The target is the transcription regulator AsnC/Lrp ligand binding domain-containing protein from Nitrososphaerota.

Target sequence: MGWKLPYVMINCEMGSESSVIDKLKPIECVKEVTGVFGNYDVLVKIQSAKVDEIKHTITTRIRSLDKIRCTTTLICSN

Starting antibody Fv, numbered sequentially along each chain: VH: QVQLQESGPGLVKPSETLSLTCTVSGFSVISYDLHWVRQAPGKGLEWLGVIKKYDRTNYNTPFTSRLTISVDTSKNQFSLKLSSVTAADTAVYYCARMRQNGLDHWGQGTLVTVSS VL: EIVLTQSPDFQSVTPKEKVTITCRASQSVIFDLHWYQQKPDQSPKLLIKHADELVSGIPSRFSGSGSGTDFTLTINSLEAEDAATYYCQQTQGLPFTFGQGTKLEIK

All structures and binding effects described here are model predictions, and experiments might show otherwise.

## Variant 1: VH K53→I

Isoleucine replaces VH K53 in CDR-H2, a lysine that forms salt bridges with target E17 and D41, hydrogen-bonds to the C12 backbone and rests against M14 and R69. Predicted binding is much weaker. No reliable bound arrangement emerges, plausibly because isoleucine cannot supply the polar interactions of the amine.

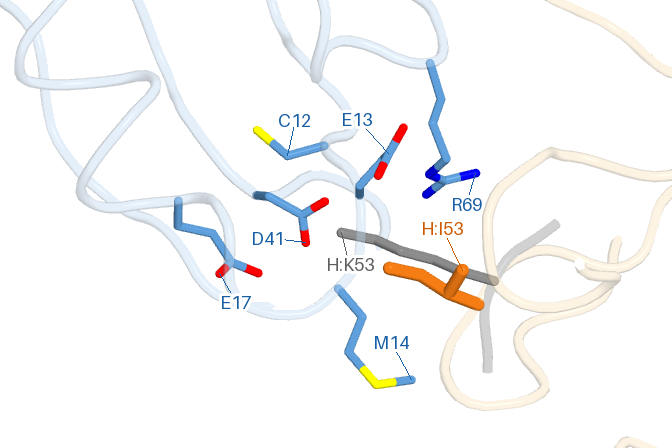
VH K53→I, with the old side chain in gray, the new one in orange and target residues, including C12, M14, E17, D41 and R69, in blue. Dashes in these pictures mark polar contacts in a single prediction; only those that persist from model to model count as bonds in the text.

## Variant 2: VH L103→F

VH L103, a CDR-H3 residue without persistent target contact, becomes phenylalanine. The calculation favors this variant, which becomes the parent for further substitutions. F103 also stays clear of the target, and VH K53 loses its contact with target M14, so the contacts do not explain the gain.

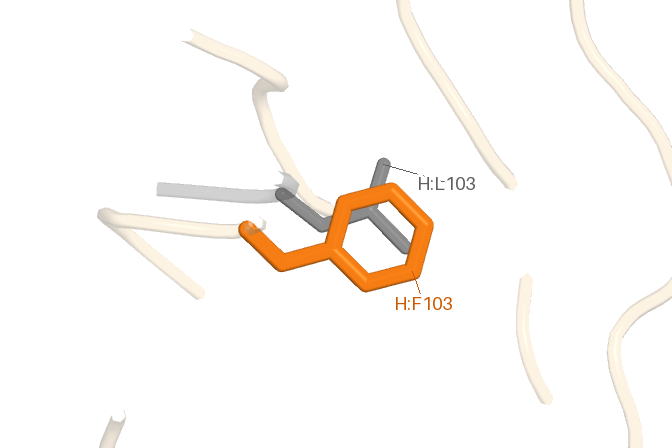
VH L103→F, with no target residue near enough to show.

## Variant 3: VH K52→R / VL T91→S

Both substitutions are conservative: VH K52 in CDR-H2 only grazes target R69, and VL T91 in CDR-L3 makes no lasting contact. The pair is predicted to be neutral, and the parent is retained. The arginine brushes target N11, R69 and C70 while the serine remains unengaged, which suggests that neither adds a substantial interaction.

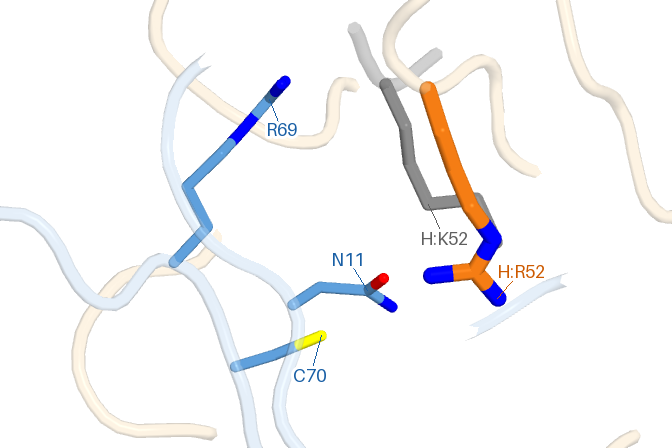
VH K52→R beside target N11, R69 and C70.

## Variant 4: VH S31→R/K53→L

VH S31 in CDR-H1 has a backbone hydrogen bond with target R69, while VH K53 engages the target's C12 backbone and D41. With arginine and leucine in their respective places, predicted binding is improved, and both are carried forward. R31 keeps the backbone bond, lies against target E13 and forms salt bridges with E13 and D66. L53 trades the lysine's polar interactions for packing against target M14 and R69. This variant alone cannot apportion the gain.

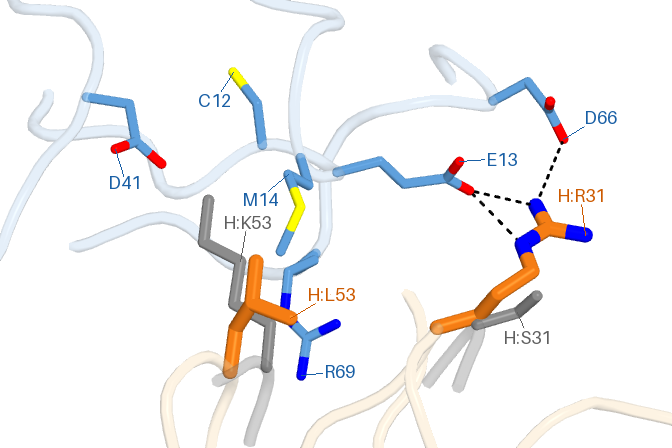
VH S31→R/K53→L among target C12, E13, M14, D41, D66 and R69.

## Variant 5: VL I30→V

VL I30 in CDR-L1, which sits against target W3, T73 and I75, is shortened to valine. Predicted binding is reduced, so isoleucine stays. Valine reaches W3 and I75 but no longer T73, and probably covers this largely hydrophobic patch less completely.

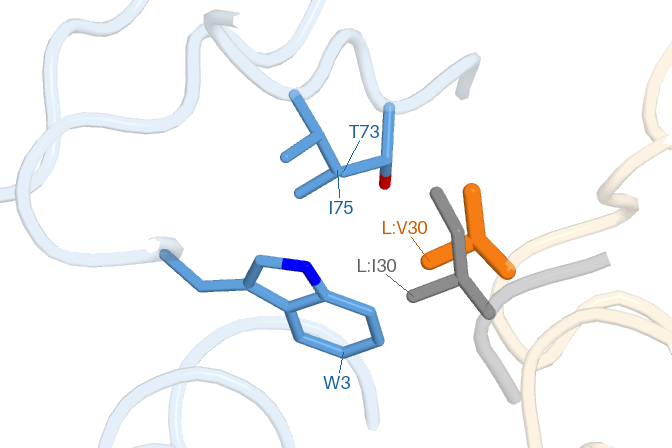
VL I30→V with target W3, T73 and I75.

## Variant 6: VH L53→V

Valine replaces the VH leucine that lies against target M14 and R69. The calculation strongly disfavors the substitution, and it is dropped. V53 holds no lasting contact, apparently being too short to reach the surface. Contacts shift elsewhere too: VH R99 gains a salt bridge with target D66, while VH Y32 and VL H50 lose backbone hydrogen bonds with target R69 and K55, respectively.

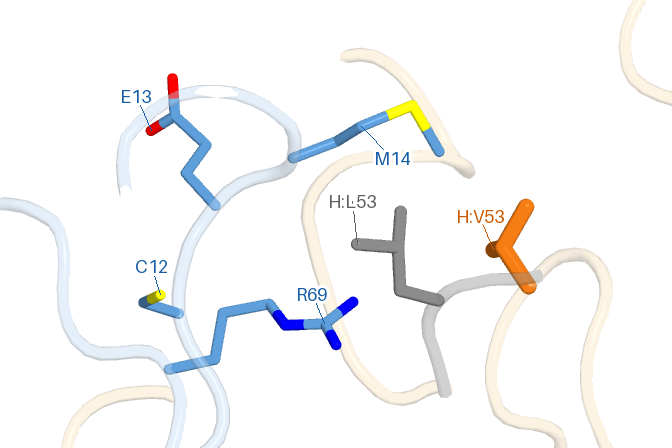
VH L53→V near target C12, E13, M14 and R69.

## Variant 7: VH R31→S

VH R31, salt-bridged to target E13 and D66, reverts to serine while VH L53 remains. Predicted binding is much weaker, and the parent keeps its arginine. Serine preserves only the backbone bond with target R69. The reversion isolates position 31 and points to the arginine, probably through its charge pairing, as the source of the gain in variant 4.

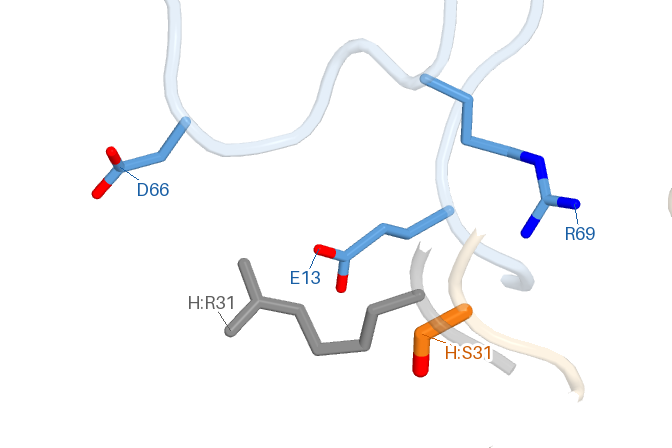
VH R31→S with target E13, D66 and R69.

## Variant 8: VL D32→T

In CDR-L1, VL D32 forms a salt bridge with target R63. Its replacement by threonine is predicted to be strongly deleterious and is not kept. The Fv can no longer be placed with confidence, which suggests that pairing with R63 helps to anchor it.

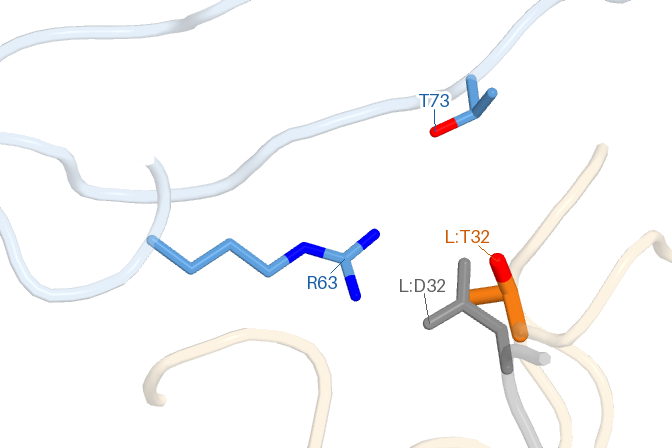
VL D32→T near target R63 and T73.

## Variant 9: VH K52→L/Y54→F

Two CDR-H2 residues become less polar: VH K52, which skims target R69, and VH Y54, which leans on target M14. Predicted binding is greatly reduced, and the parent stands. The modelled complex is too uncertain to interpret, and the loss of the lysine's charge cannot be separated from that of the tyrosine's hydroxyl.

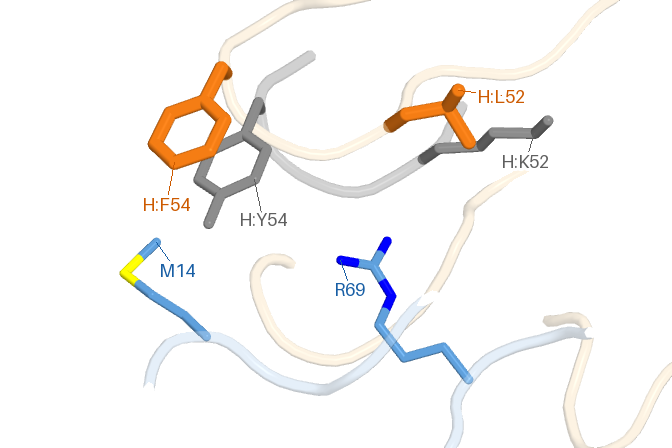
VH K52→L/Y54→F beside target M14 and R69.

## Variant 10: VH L53→K

VH L53, in contact with target M14 and R69, returns to lysine, now alongside VH R31. Predicted binding is stronger, making this the new parent. Lysine retains the packing and restores the bonds to the target's C12 backbone and D41, a combination that probably explains its advantage. Elsewhere, VL E53 engages target K55 and T59, while VH R31 loses its backbone bond with target R69 and approaches the like-charged K67. Variant 4 thus appears to have gained despite its leucine.

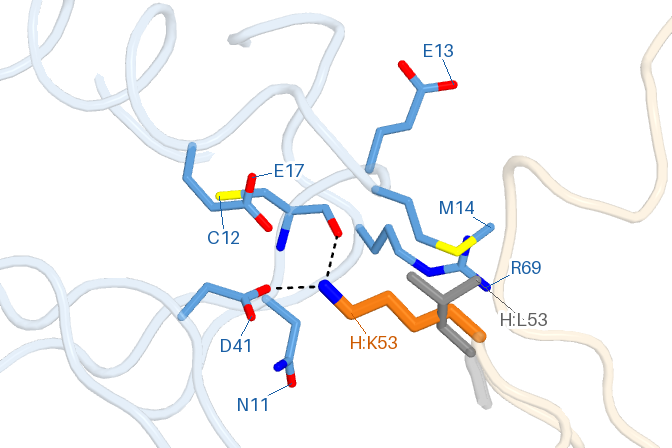
VH L53→K among target residues including C12, M14, E17, D41 and R69.

## Variant 11: VH Y32→Q

Glutamine replaces VH Y32 in CDR-H1, whose link to the target is a backbone hydrogen bond with R69. The variant is strongly disfavored by the calculation and is discarded. The backbone bond survives, VH Q100 gains contact with target S64, and VL E53 loses its salt bridge with target K55. These shifts do not readily explain so large an effect; the aromatic ring may support the loops' conformation.

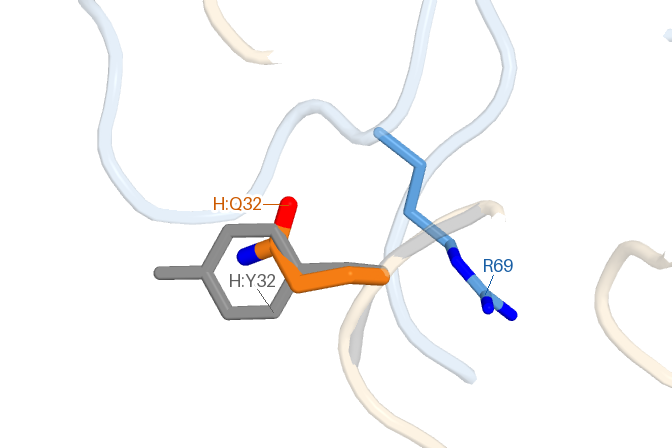
VH Y32→Q next to target R69.

## Variant 12: VH G102→T

VH G102 in CDR-H3 has no sustained contact with the target. Threonine at this position is predicted to be beneficial and enters the parent. It makes no lasting contact either, but the adjacent VH N101 now rests against target C70. Replacing a flexible glycine with a β-branched residue may steady the loop.

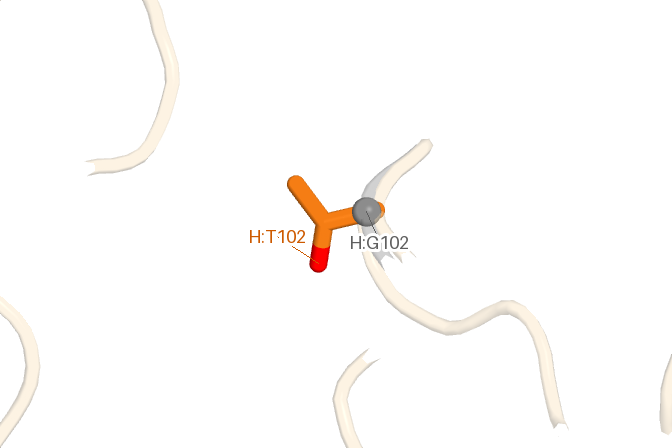
VH G102→T, with no target residue close enough to appear.

## Variant 13: VL D32→N

VL D32, the salt-bridge partner of target R63, is exchanged for its uncharged amide counterpart. Predicted binding is sharply reduced, and aspartate is retained. Asparagine still hydrogen-bonds to R63, but the salt bridge is gone and VH N101 loses contact with target C70. Since the side chains are similar in shape, charge is the likely requirement.

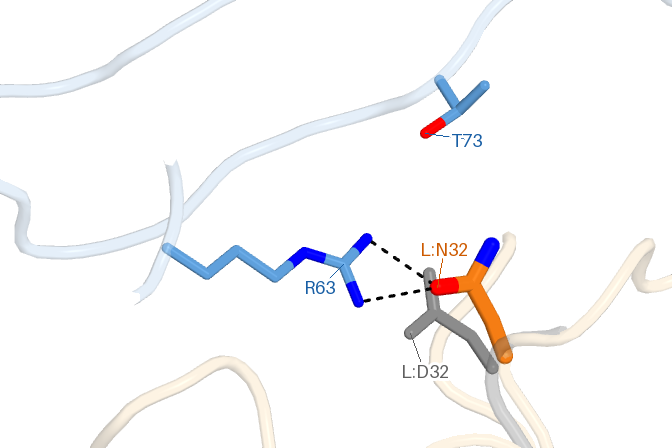
VL D32→N with target R63 and T73.

## Variant 14: VH K53→I

In the current parent, isoleucine replaces the lysine that bonds to the target's C12 backbone and D41 and lies along M14 and R69. Predicted binding is weaker, so lysine stays. I53 contacts target E13, M14 and R69, and VH R31 regains its backbone bond with R69, but this apparently fails to offset the lost polar interactions. The penalty is milder than in variant 1, perhaps because the substitutions acquired since then support the interface.

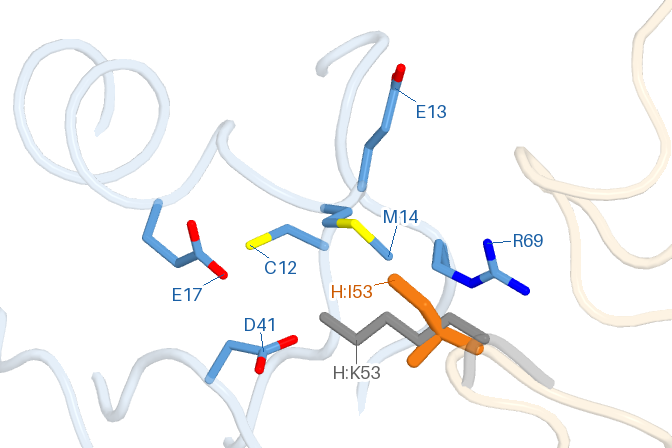
VH K53→I among target C12, E13, M14, E17, D41 and R69.

## Variant 15: VH K53→R / VL E53→T

Arginine replaces VH K53, the partner of target C12 and D41, and threonine replaces VL E53 in CDR-L2, which pairs with target K55 and hydrogen-bonds to T59. The calculation disfavors the combination, and neither substitution is kept. Arginine retains only the packing against target M14 and R69, threonine makes no stable contact, and VH R31 no longer packs against target E13. Either substitution could be responsible, although positive charge alone evidently does not reproduce the lysine's contacts.

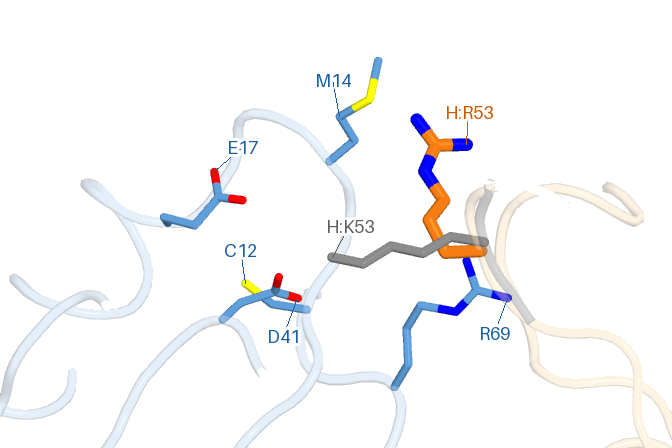
VH K53→R near target C12, M14, E17, D41 and R69.

## Variant 16: VL E53→D

VL E53, which reaches target K55 and T59, is shortened to aspartate. Predicted binding is essentially unchanged, and the parent keeps glutamate. D53 loses those contacts, so they appear dispensable, perhaps because VL D52 also pairs with K55. This suggests, without proving, that VH K53→R caused the loss in variant 15.

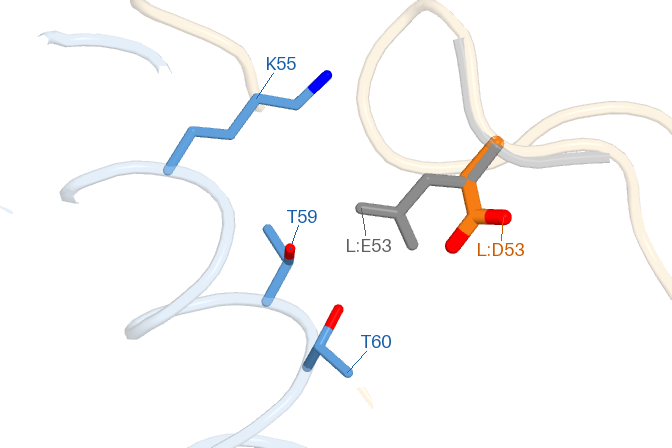
VL E53→D beside target K55, T59 and T60.

## Variant 17: VH Y54→L

Leucine takes the place of VH Y54, which rests on target M14. The substitution is predicted to be deleterious and is not adopted. Leucine scarcely reaches M14, and VH K53 loses its contacts with target C12 and M14; a backbone bond with target R69 is also lost at VH Y32 and gained at VH R31. The ring probably both covers the methionine and helps to position the neighboring lysine.

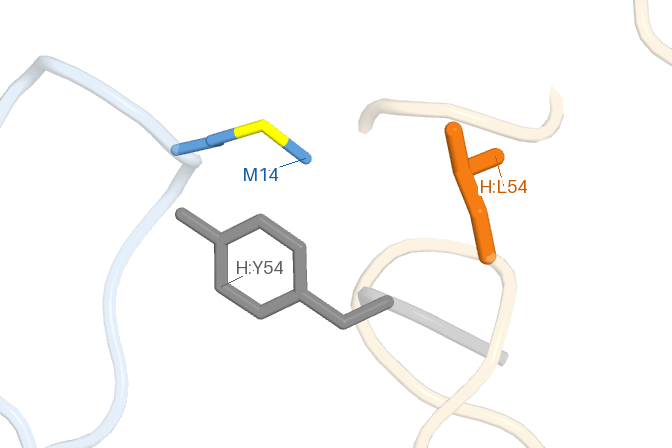
VH Y54→L next to target M14.

## Variant 18: VL D32→Q

Glutamine, a longer amide, replaces VL D32 opposite its salt-bridge partner, target R63. Predicted binding is much weaker, and the parent is retained. No dependable model of the complex results. As with threonine and asparagine, the missing negative charge is the likeliest cause.

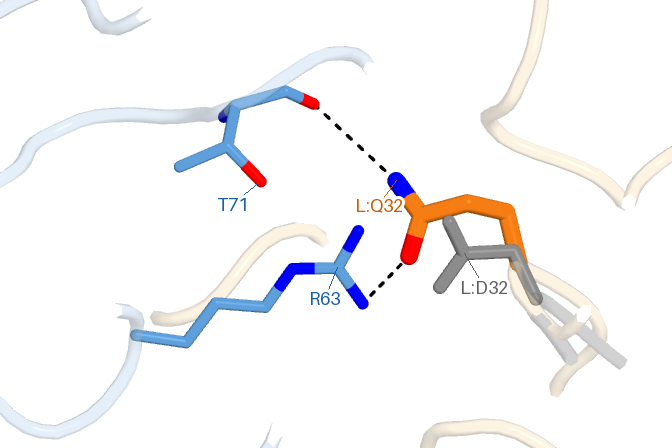
VL D32→Q near target R63 and T71.

## The final design and the target's preferences

The best design is variant 12, which carries VH S31→R/G102→T/L103→F and an unaltered VL. Its predicted binding is much stronger than that of the starting Fv, and its interface is modelled with confidence.

Final sequence: VH: QVQLQESGPGLVKPSETLSLTCTVSGFSVIRYDLHWVRQAPGKGLEWLGVIKKYDRTNYNTPFTSRLTISVDTSKNQFSLKLSSVTAADTAVYYCARMRQNTFDHWGQGTLVTVSS VL: EIVLTQSPDFQSVTPKEKVTITCRASQSVIFDLHWYQQKPDQSPKLLIKHADELVSGIPSRFSGSGSGTDFTLTINSLEAEDAATYYCQQTQGLPFTFGQGTKLEIK

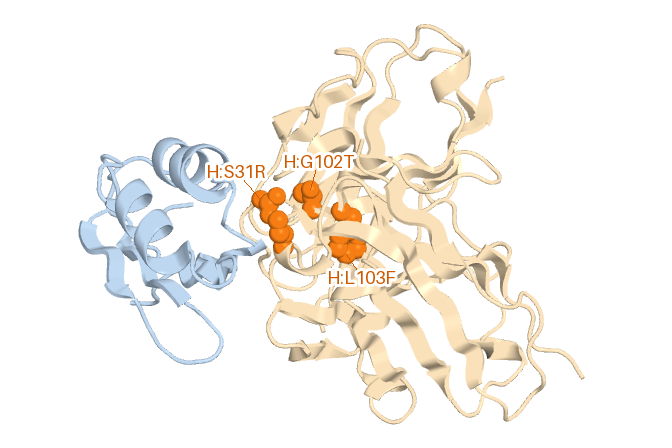
The whole final complex, with the target in pale blue, the Fv in pale orange and the side chains that differ from the start as orange spheres.

The predictions favor a binder that complements the target's charges site by site. Aspartate at VL 32 pairs with target R63, and arginine at VH 31 with target E13 and D66. At VH 53, lysine is preferred, apparently because it combines packing against target M14 and R69 with bonds to D41 and the C12 backbone. Around these, the calculation favors isoleucine at VL 30 against target W3, T73 and I75, and tyrosine at VH 54 against target M14. Tyrosine at VH 32, threonine at VH 102 and phenylalanine at VH 103 seem to help indirectly. VH D33, paired with target R69, and VL F31, against target W3, K55, I58 and T59, also belong to the modelled interface but are untested.

Changes to avoid, according to the predictions, are neutralizing VL D32, returning VH R31 to serine, placing branched aliphatic residues at VH 53, shortening VL I30 and removing the aromatic ring at VH 32 or 54.